Q: How does a nanobody grip a surface where charged and polar side chains, which are costly to strip of water, lie among small nonpolar patches? The target is the bacterial mercuric resistance operon regulatory protein.

Target sequence: MEPFTIGKLARLSGVGVETVRFYERRGLIKQPAVKEGFRKYSEADAQRIRFIKRAQDLGFTLKEIKVLLELNADPRSTCADIKDQTEAKMKEVEEKIRDLKKMKKSLERLSVACGEGKKAIAHCEILNCFEPGWKCE

Starting nanobody: QVQLVESGGGLVQPGGSLRLSCAASGFTFRDYIMNWYRQVPGQGLEWVTSISDWFPPLYADSVKGRFTVSRDNPKSTVSLQMNSLKPEDTGVYYCMARYPFKPGDDHWGQGTQVTVSS

Backbone model:
């Protein structure tokens, strides 16, 4: 049986060891005591890290994630408490989607400006768009 | 098999103190959120306190400042120090273990009676 070291924890959680240590320093997981020469982690630690990582992927800050973890652990908490946190994040994500759509449109205009792409790089209009005073829109 | 055994209940006068204990076996104790609930006569089951390795203890408003929960992972025990007891604290106190992020996997003890009476 492989000992449940920080290396195993990182692998099962889908993060690097440096990420696990970062979460420990931020107080999001508790570092276990040394026992028989090493720190023994558990599947519960892995589940907690996977929750944190997924919440980060959705755009939650570590401070916000700490609130989510506290809500999950508090028996008085309801779905309404989580819904409020989720809706606030959804509004932030909707704004980012709008910004990414504007960025995509800008890249489409740049791509069209280059035409069929057969020109030598010295004549590629896309590169002019990145210089100061560029005329691309 | 999972086992939770409460002890330390009894009869005490208002203003007195009791210390409840819950001995756990059959699971990896560190991984569980440990809880105390109570059944108060004439009321439903009431959450009292929760303790885990990941967050500071949580307390119901009715017991804050009077009750202190602690856990001893090497001994697989959780304790509830109850000070300044009131008649309203009378009830059967249950220990409960919950595995985080896994709904419906609660393990309950059989309970210990606490009676606060003058």
């Amino acid at each position: 049986m492989e000992p449940f070291t920080i290396g195993k924890l990182a692998r099962l959680s889908g993060v690097g060891v440096e990420t696990v240590r970062f979460y420990e320093r931020r107080g999001l997981i508790k570092q276990p005591a040394v026992k028989e020469g090493f720190r023994k982690y558990s599947e519960a630690d892995a589940q907690r890290i996977r929750f944190i990582k997924r919440a980060q992927d959705l755009g939650f800050t570590l401070k916000e994630i700490k609130v989510l973890l506290e809500l999950n652990a508090d028996p008085r908490s309801t779905c309404a408490d989580i819904k409020d946190q989720t809706e606030a994040k959804m509004k932030e994500v909707e704004e980012k989607i709008r910004d990414l759509k504007k960025m995509k449109k800008s890249l489409e205009r740049l791509s069209v400006a280059c035409g069929e792409g057969k020109k030598a790089i010295a004549h590629c209009e896309i590169l002019n768009c990145f210089e100061p005073g560029w005329k691309c829109e | 098999q999972v086992q939770l055994v409460e002890s330390g209940g009894g009869l005490v006068q208002p203003g007195g103190s009791l210390r409840l204990s819950c001995a756990a076996s059959g699971f990896t104790f560190r991984d569980y959120i440990m809880n105390w609930y109570r059944q108060v006569p004439g009321q439903g089951l009431e959450w009292v306190t929760s303790i885990s390795d990941w967050f500071p203890p949580l307390y119901a408003d009715s017991v804050k400042g009077r009750f202190t929960v602690s856990r001893d992972n090497p001994k697989s025990t959780v304790s509830l120090q109850m000070n300044s007891l009131k008649p309203e604290d009378t009830g059967v106190y249950y220990c409960m273990a919950r595995y985080p992020f896994k709904p419906g996997d609660d393990h309950w003890g059989q309970g210990t009676q606490v009676t606060v009476s003058s």

A: It has to cover the nonpolar patches while giving buried polar groups new partners. All structures and effects here come from computation, not experiment. Numbering runs sequentially along each chain, without an antibody scheme, and every swap is in the binder.

Q: What does D31L, in CDR1, do?

A: It is predicted to bind much worse. Binder D31 hydrogen-bonds to target S42 and rests against A44, whereas the variant has no reliable pose. Leucine cannot make that bond, which may explain the loss.

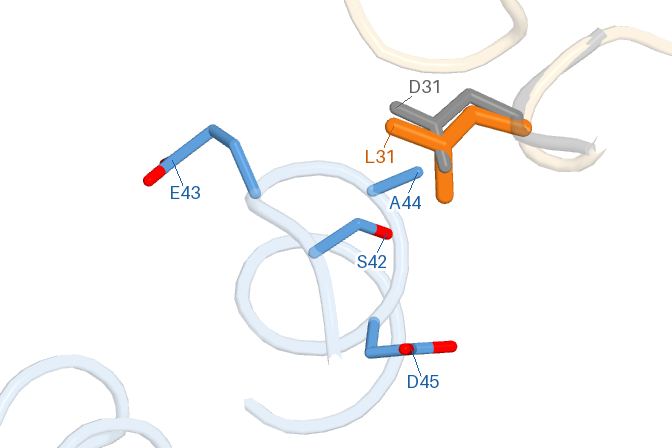
D31L is overlaid on the earlier pose near target S42, A44 and D45, with the old side chain gray, the new one orange and target residues blue. Only one of the repeated predictions is pictured each time, with dashes for its possible hydrogen bonds; the description keeps to bonds found in a majority of the models.

Q: And P100L, in CDR3?

A: This is expected to hurt badly. The proline only grazes target Q47, yet with leucine the binder cannot be placed with confidence. Contacts say little here; proline's rigid ring may shape the loop.

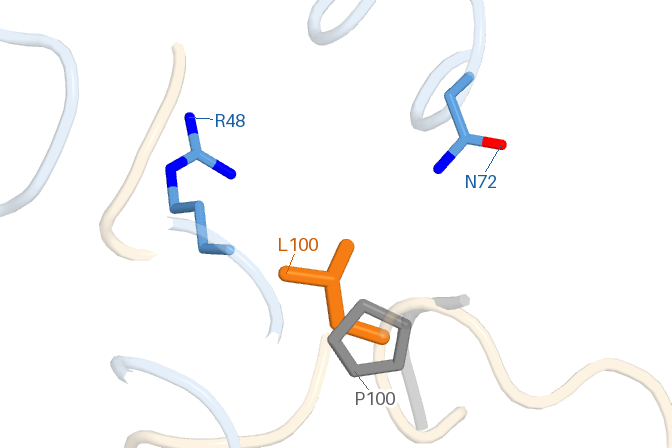
P100L is shown with target R48 and N72.

Q: What if W54V, in CDR2, accompanies P100L?

A: The pair is predicted to bind far worse, and its pose is uncertain. Binder W54 lies against target A44 and R48, a span valine would struggle to cover. But P100L alone already costs heavily, so valine's share is unknown.

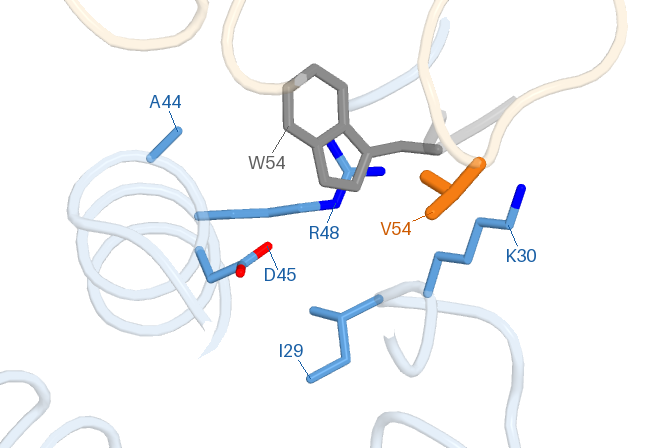
W54V is overlaid on the earlier pose near target A44, D45 and R48.

Q: How does Y99K, in CDR3, fare?

A: It is expected to hurt. The tyrosine sits against target A44 and hydrogen-bonds to its backbone, while lysine yields no dependable pose. A slender, flexible chain may replace those contacts poorly.

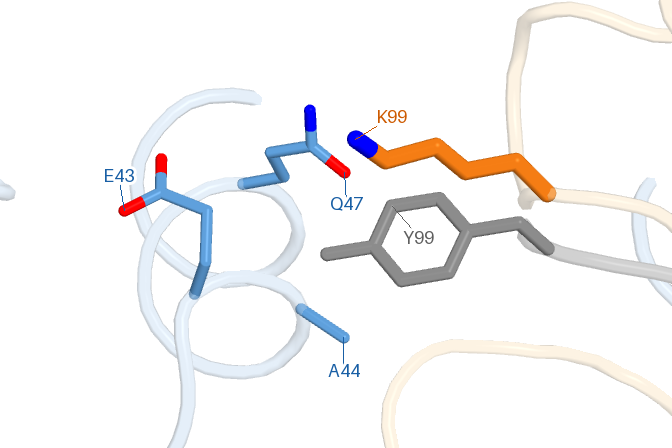
Y99K is shown with target E43, A44 and Q47.

Q: What about R30K in CDR1 with Y59G in CDR2?

A: Together they are predicted to bind worse, with no convincing pose. Binder R30 forms a salt bridge with target D45 and a hydrogen bond to the backbone of target K30; binder Y59 just brushes target R76. Lysine keeps the charge with fewer donors, and glycine may loosen the backbone, so either could be responsible.

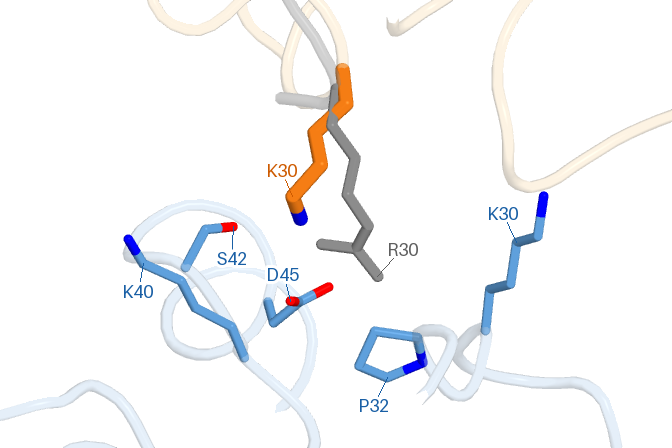
R30K is shown with target K30, S42 and D45.

Q: And R30L alone?

A: A large loss in binding is predicted, and the placement becomes unreliable. Leucine can neither pair with target D45 nor bond to the target backbone through its side chain, suggesting that arginine's polar tip matters.

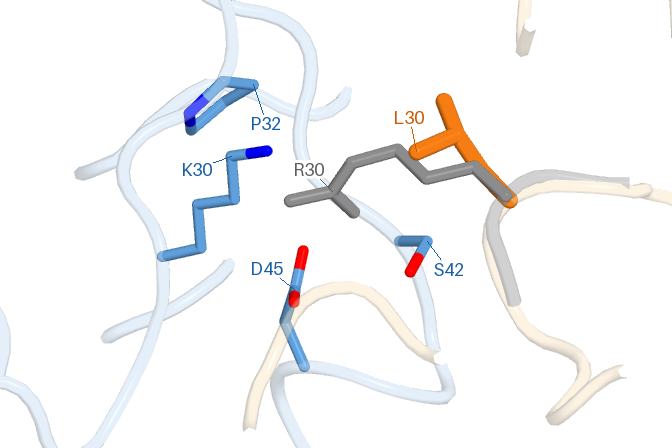
R30L is overlaid on the earlier pose near target K30, S42 and D45.

Q: What happens with R30D plus Y99V?

A: This variant is predicted to bind much worse and lacks a trustworthy pose. Aspartate would bring negative charge toward target D45, and valine has no hydroxyl to offer the backbone of target A44. Their effects cannot be separated.

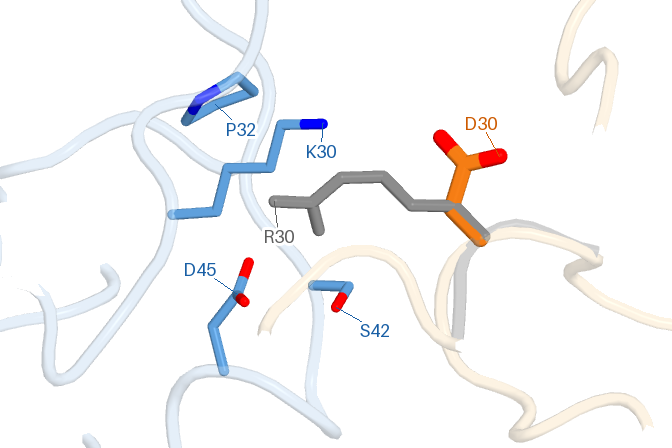
R30D is overlaid on the earlier pose near target K30, S42 and D45.

Q: What does S50P do at the start of CDR2?

A: It is expected to hurt severely, leaving the pose in doubt. Serine makes only marginal contact with target P75, so the cause may be internal: proline removes a backbone donor and can distort a strand.

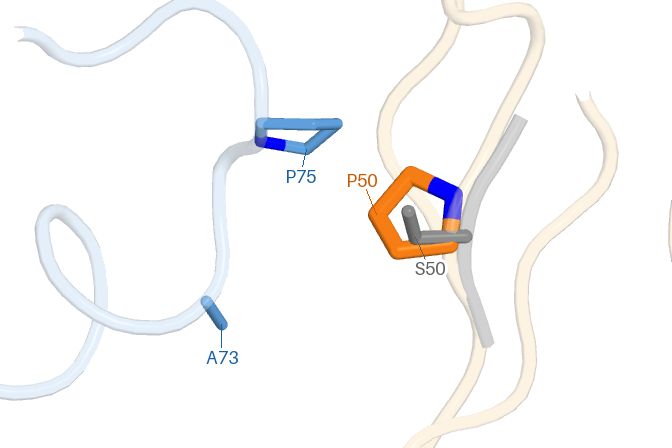
S50P is shown with target A73 and P75.

Q: And F55I, further along CDR2?

A: Predicted binding is about unchanged. Phenylalanine touches target R48, L69, E70 and A73; isoleucine keeps the last two, while binder R30 gains contact with target P32. The ring seems dispensable, but the starting design remains the best so far.

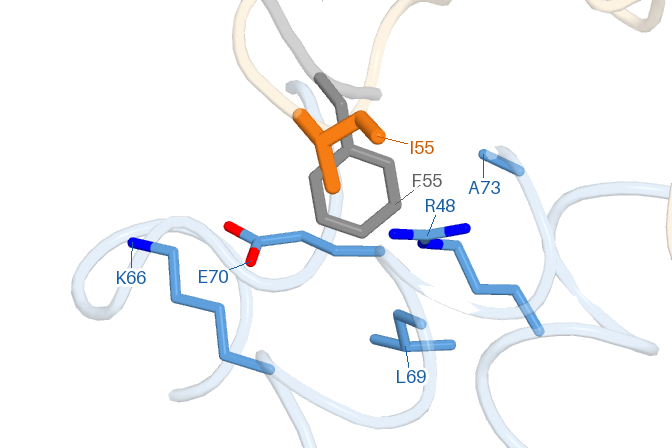
F55I is shown with target R48, L69, E70 and A73.

Q: How about L58K in CDR2 with F101L in CDR3?

A: The pair is predicted to bind better and becomes the best design so far. Binder L101 keeps the phenylalanine's contacts with target Q47, R48, F51, L69 and N72, and its backbone now hydrogen-bonds to Q47 and N72. Binder K58 gives up leucine's contact with target D74 and only skims E70, while binder R30 and D53 lose their hold on target K30. The smaller residue at 101 may let the backbone settle closer, though neither swap is tested alone.

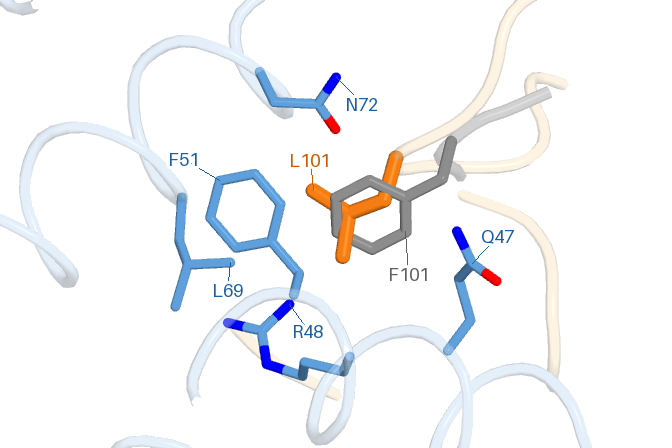
F101L is shown with target Q47, R48, F51, L69 and N72.

Q: From that design, what do N35E, beside CDR1, and L101H do?

A: They are expected to hurt greatly, and no clear pose emerges. Histidine would put a polar ring against target F51 and L69, where leucine fits. Glutamate adds charge where asparagine hardly reaches target P75. Either could be at fault.

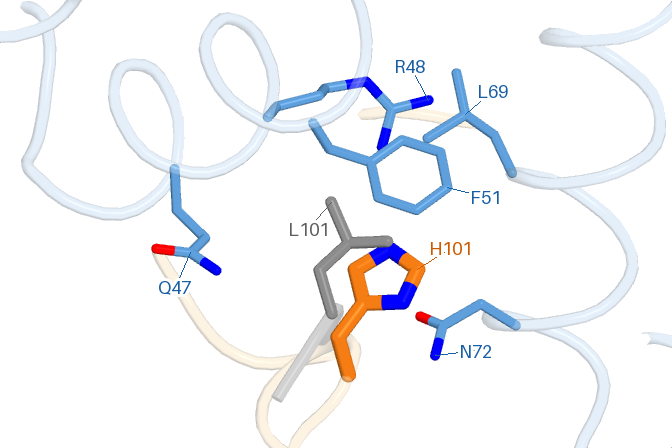
L101H is overlaid on the earlier pose near target Q47, F51, L69 and N72.

Q: And K58Q?

A: It is predicted to bind worse. A faint contact with target E70 gives way to a faint one with R76, although binder R30 and D53 regain target K30. These contacts do not explain the drop; glutamine may offer the acidic neighborhood neither an opposite charge nor good packing.

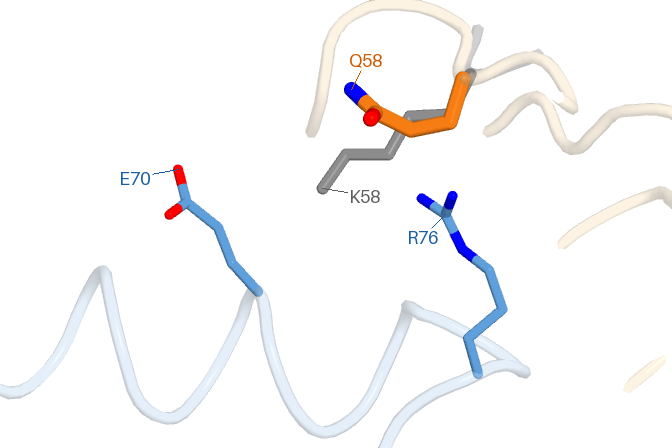
K58Q is shown with target E70 and R76.

Q: What about K102E, in CDR3?

A: Binding is predicted to be far worse, with no credible pose. Lysine scarcely meets target Q47, so direct contact is an unlikely explanation. Reversing the charge might disturb the loop, which has two aspartates nearby.

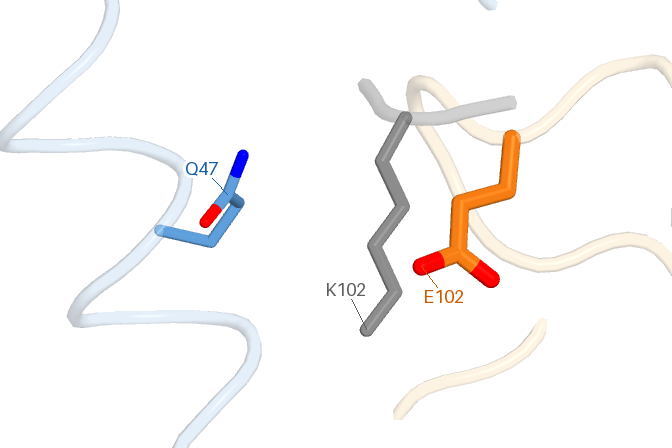
K102E is overlaid on the earlier pose near target Q47.

Q: What comes of R98W with P100Q, both in CDR3?

A: They are expected to hurt badly. Both original residues touch the target only lightly. Tryptophan now lies against target N72 and A73, as does glutamine, which also hydrogen-bonds to R48, N72 and the L69 backbone. Binder K58 pairs with target D74, while binder L101 loses target R48. The added contacts do not account for the result; as with P100L, losing proline may cost the loop its shape.

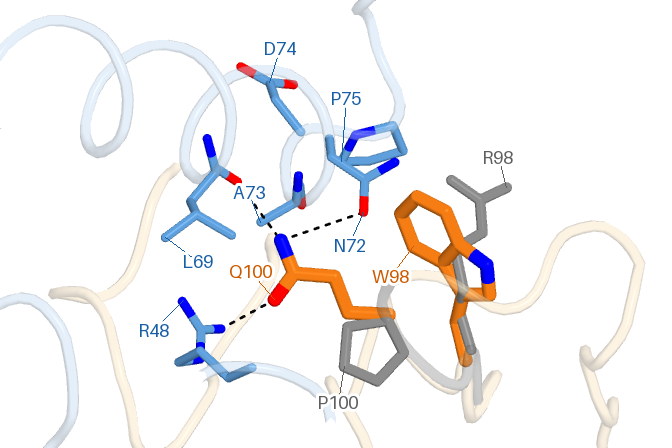
P100Q and R98W are shown with target R48, L69, N72 and A73.

Q: And Y99R?

A: It is predicted to bind better and is carried forward. In the preceding design, tyrosine merely rests on target A44; arginine keeps that contact and adds a hydrogen bond to Q47. Since lysine hurt, albeit in the starting design, the benefit probably comes from arginine's reach and flat, donor-rich tip more than its charge. Binder R30 also trades a bond to target S42 for the K30 backbone and contact with P32. Meanwhile binder W54 loses target A44, binder F55 loses target R48, and binder D31 nears the like-charged target D45.

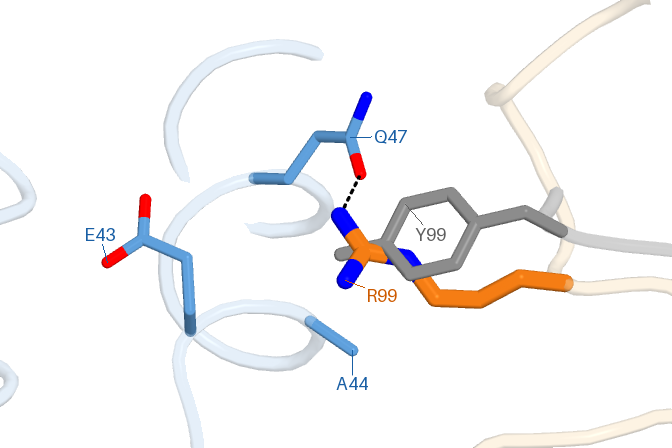
Y99R is shown with target E43, A44 and Q47.

Q: What does K58I do on that background?

A: It is expected to help, and is kept. Lysine, which in this model forms a salt bridge with target D74, gives way to isoleucine packed against the same residue. Exposed salt bridges often gain little over hydration, so a compact nonpolar contact may be worth more. Binder R98 also gains a hydrogen bond to the target N72 backbone, although binder L101 packs less on target Q47 and binder K64 approaches the like-charged target R76.

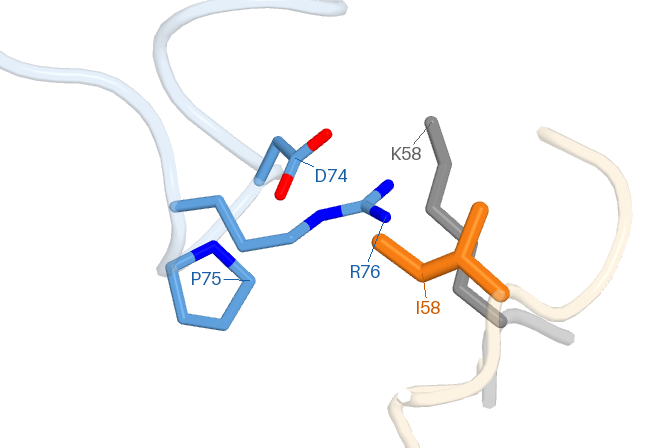
K58I is shown with target D74, P75 and R76.

Q: Which design comes out best overall?

A: The one carrying L58I, Y99R and F101L. It is predicted to bind far better than the start, with a confidently modelled interface.

Final nanobody: QVQLVESGGGLVQPGGSLRLSCAASGFTFRDYIMNWYRQVPGQGLEWVTSISDWFPPIYADSVKGRFTVSRDNPKSTVSLQMNSLKPEDTGVYYCMARRPLKPGDDHWGQGTQVTVSS

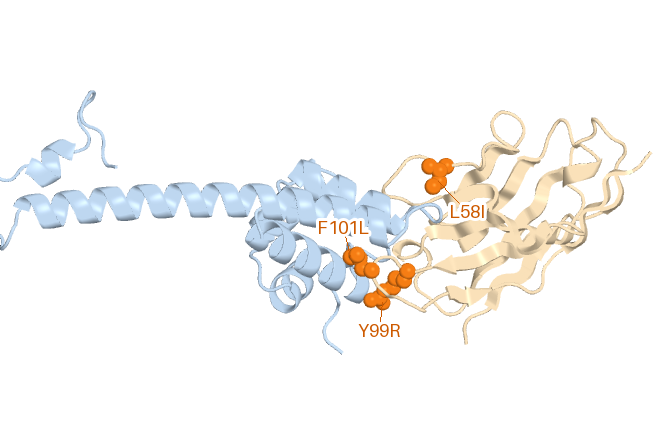
The final complex is shown with the target pale blue, the binder pale orange and side chains that differ from the start as orange spheres.

Q: What does this target want from a binder?

A: The predictions favor polar anchors around a nonpolar center. In CDR1, they favor arginine at 30 for target D45 and the K30 backbone, and aspartate at 31 for target S42. In CDR3, arginine at 99 reaches target Q47, while leucine at 101 covers target F51 and L69 and bonds through its backbone to Q47 and N72. In CDR2, position 55 accepts phenylalanine or isoleucine, and 58 does best with isoleucine against target D74. Binder W54, I33 and W47 supply further packing on target R48, A73 and P75, respectively.

The predictions argue against leucine at 30 or 31, lysine at 99, glutamine at 58, proline at 50, glutamate at 102 and replacing P100. The last three show that a residue with little target contact can still matter greatly to predicted binding.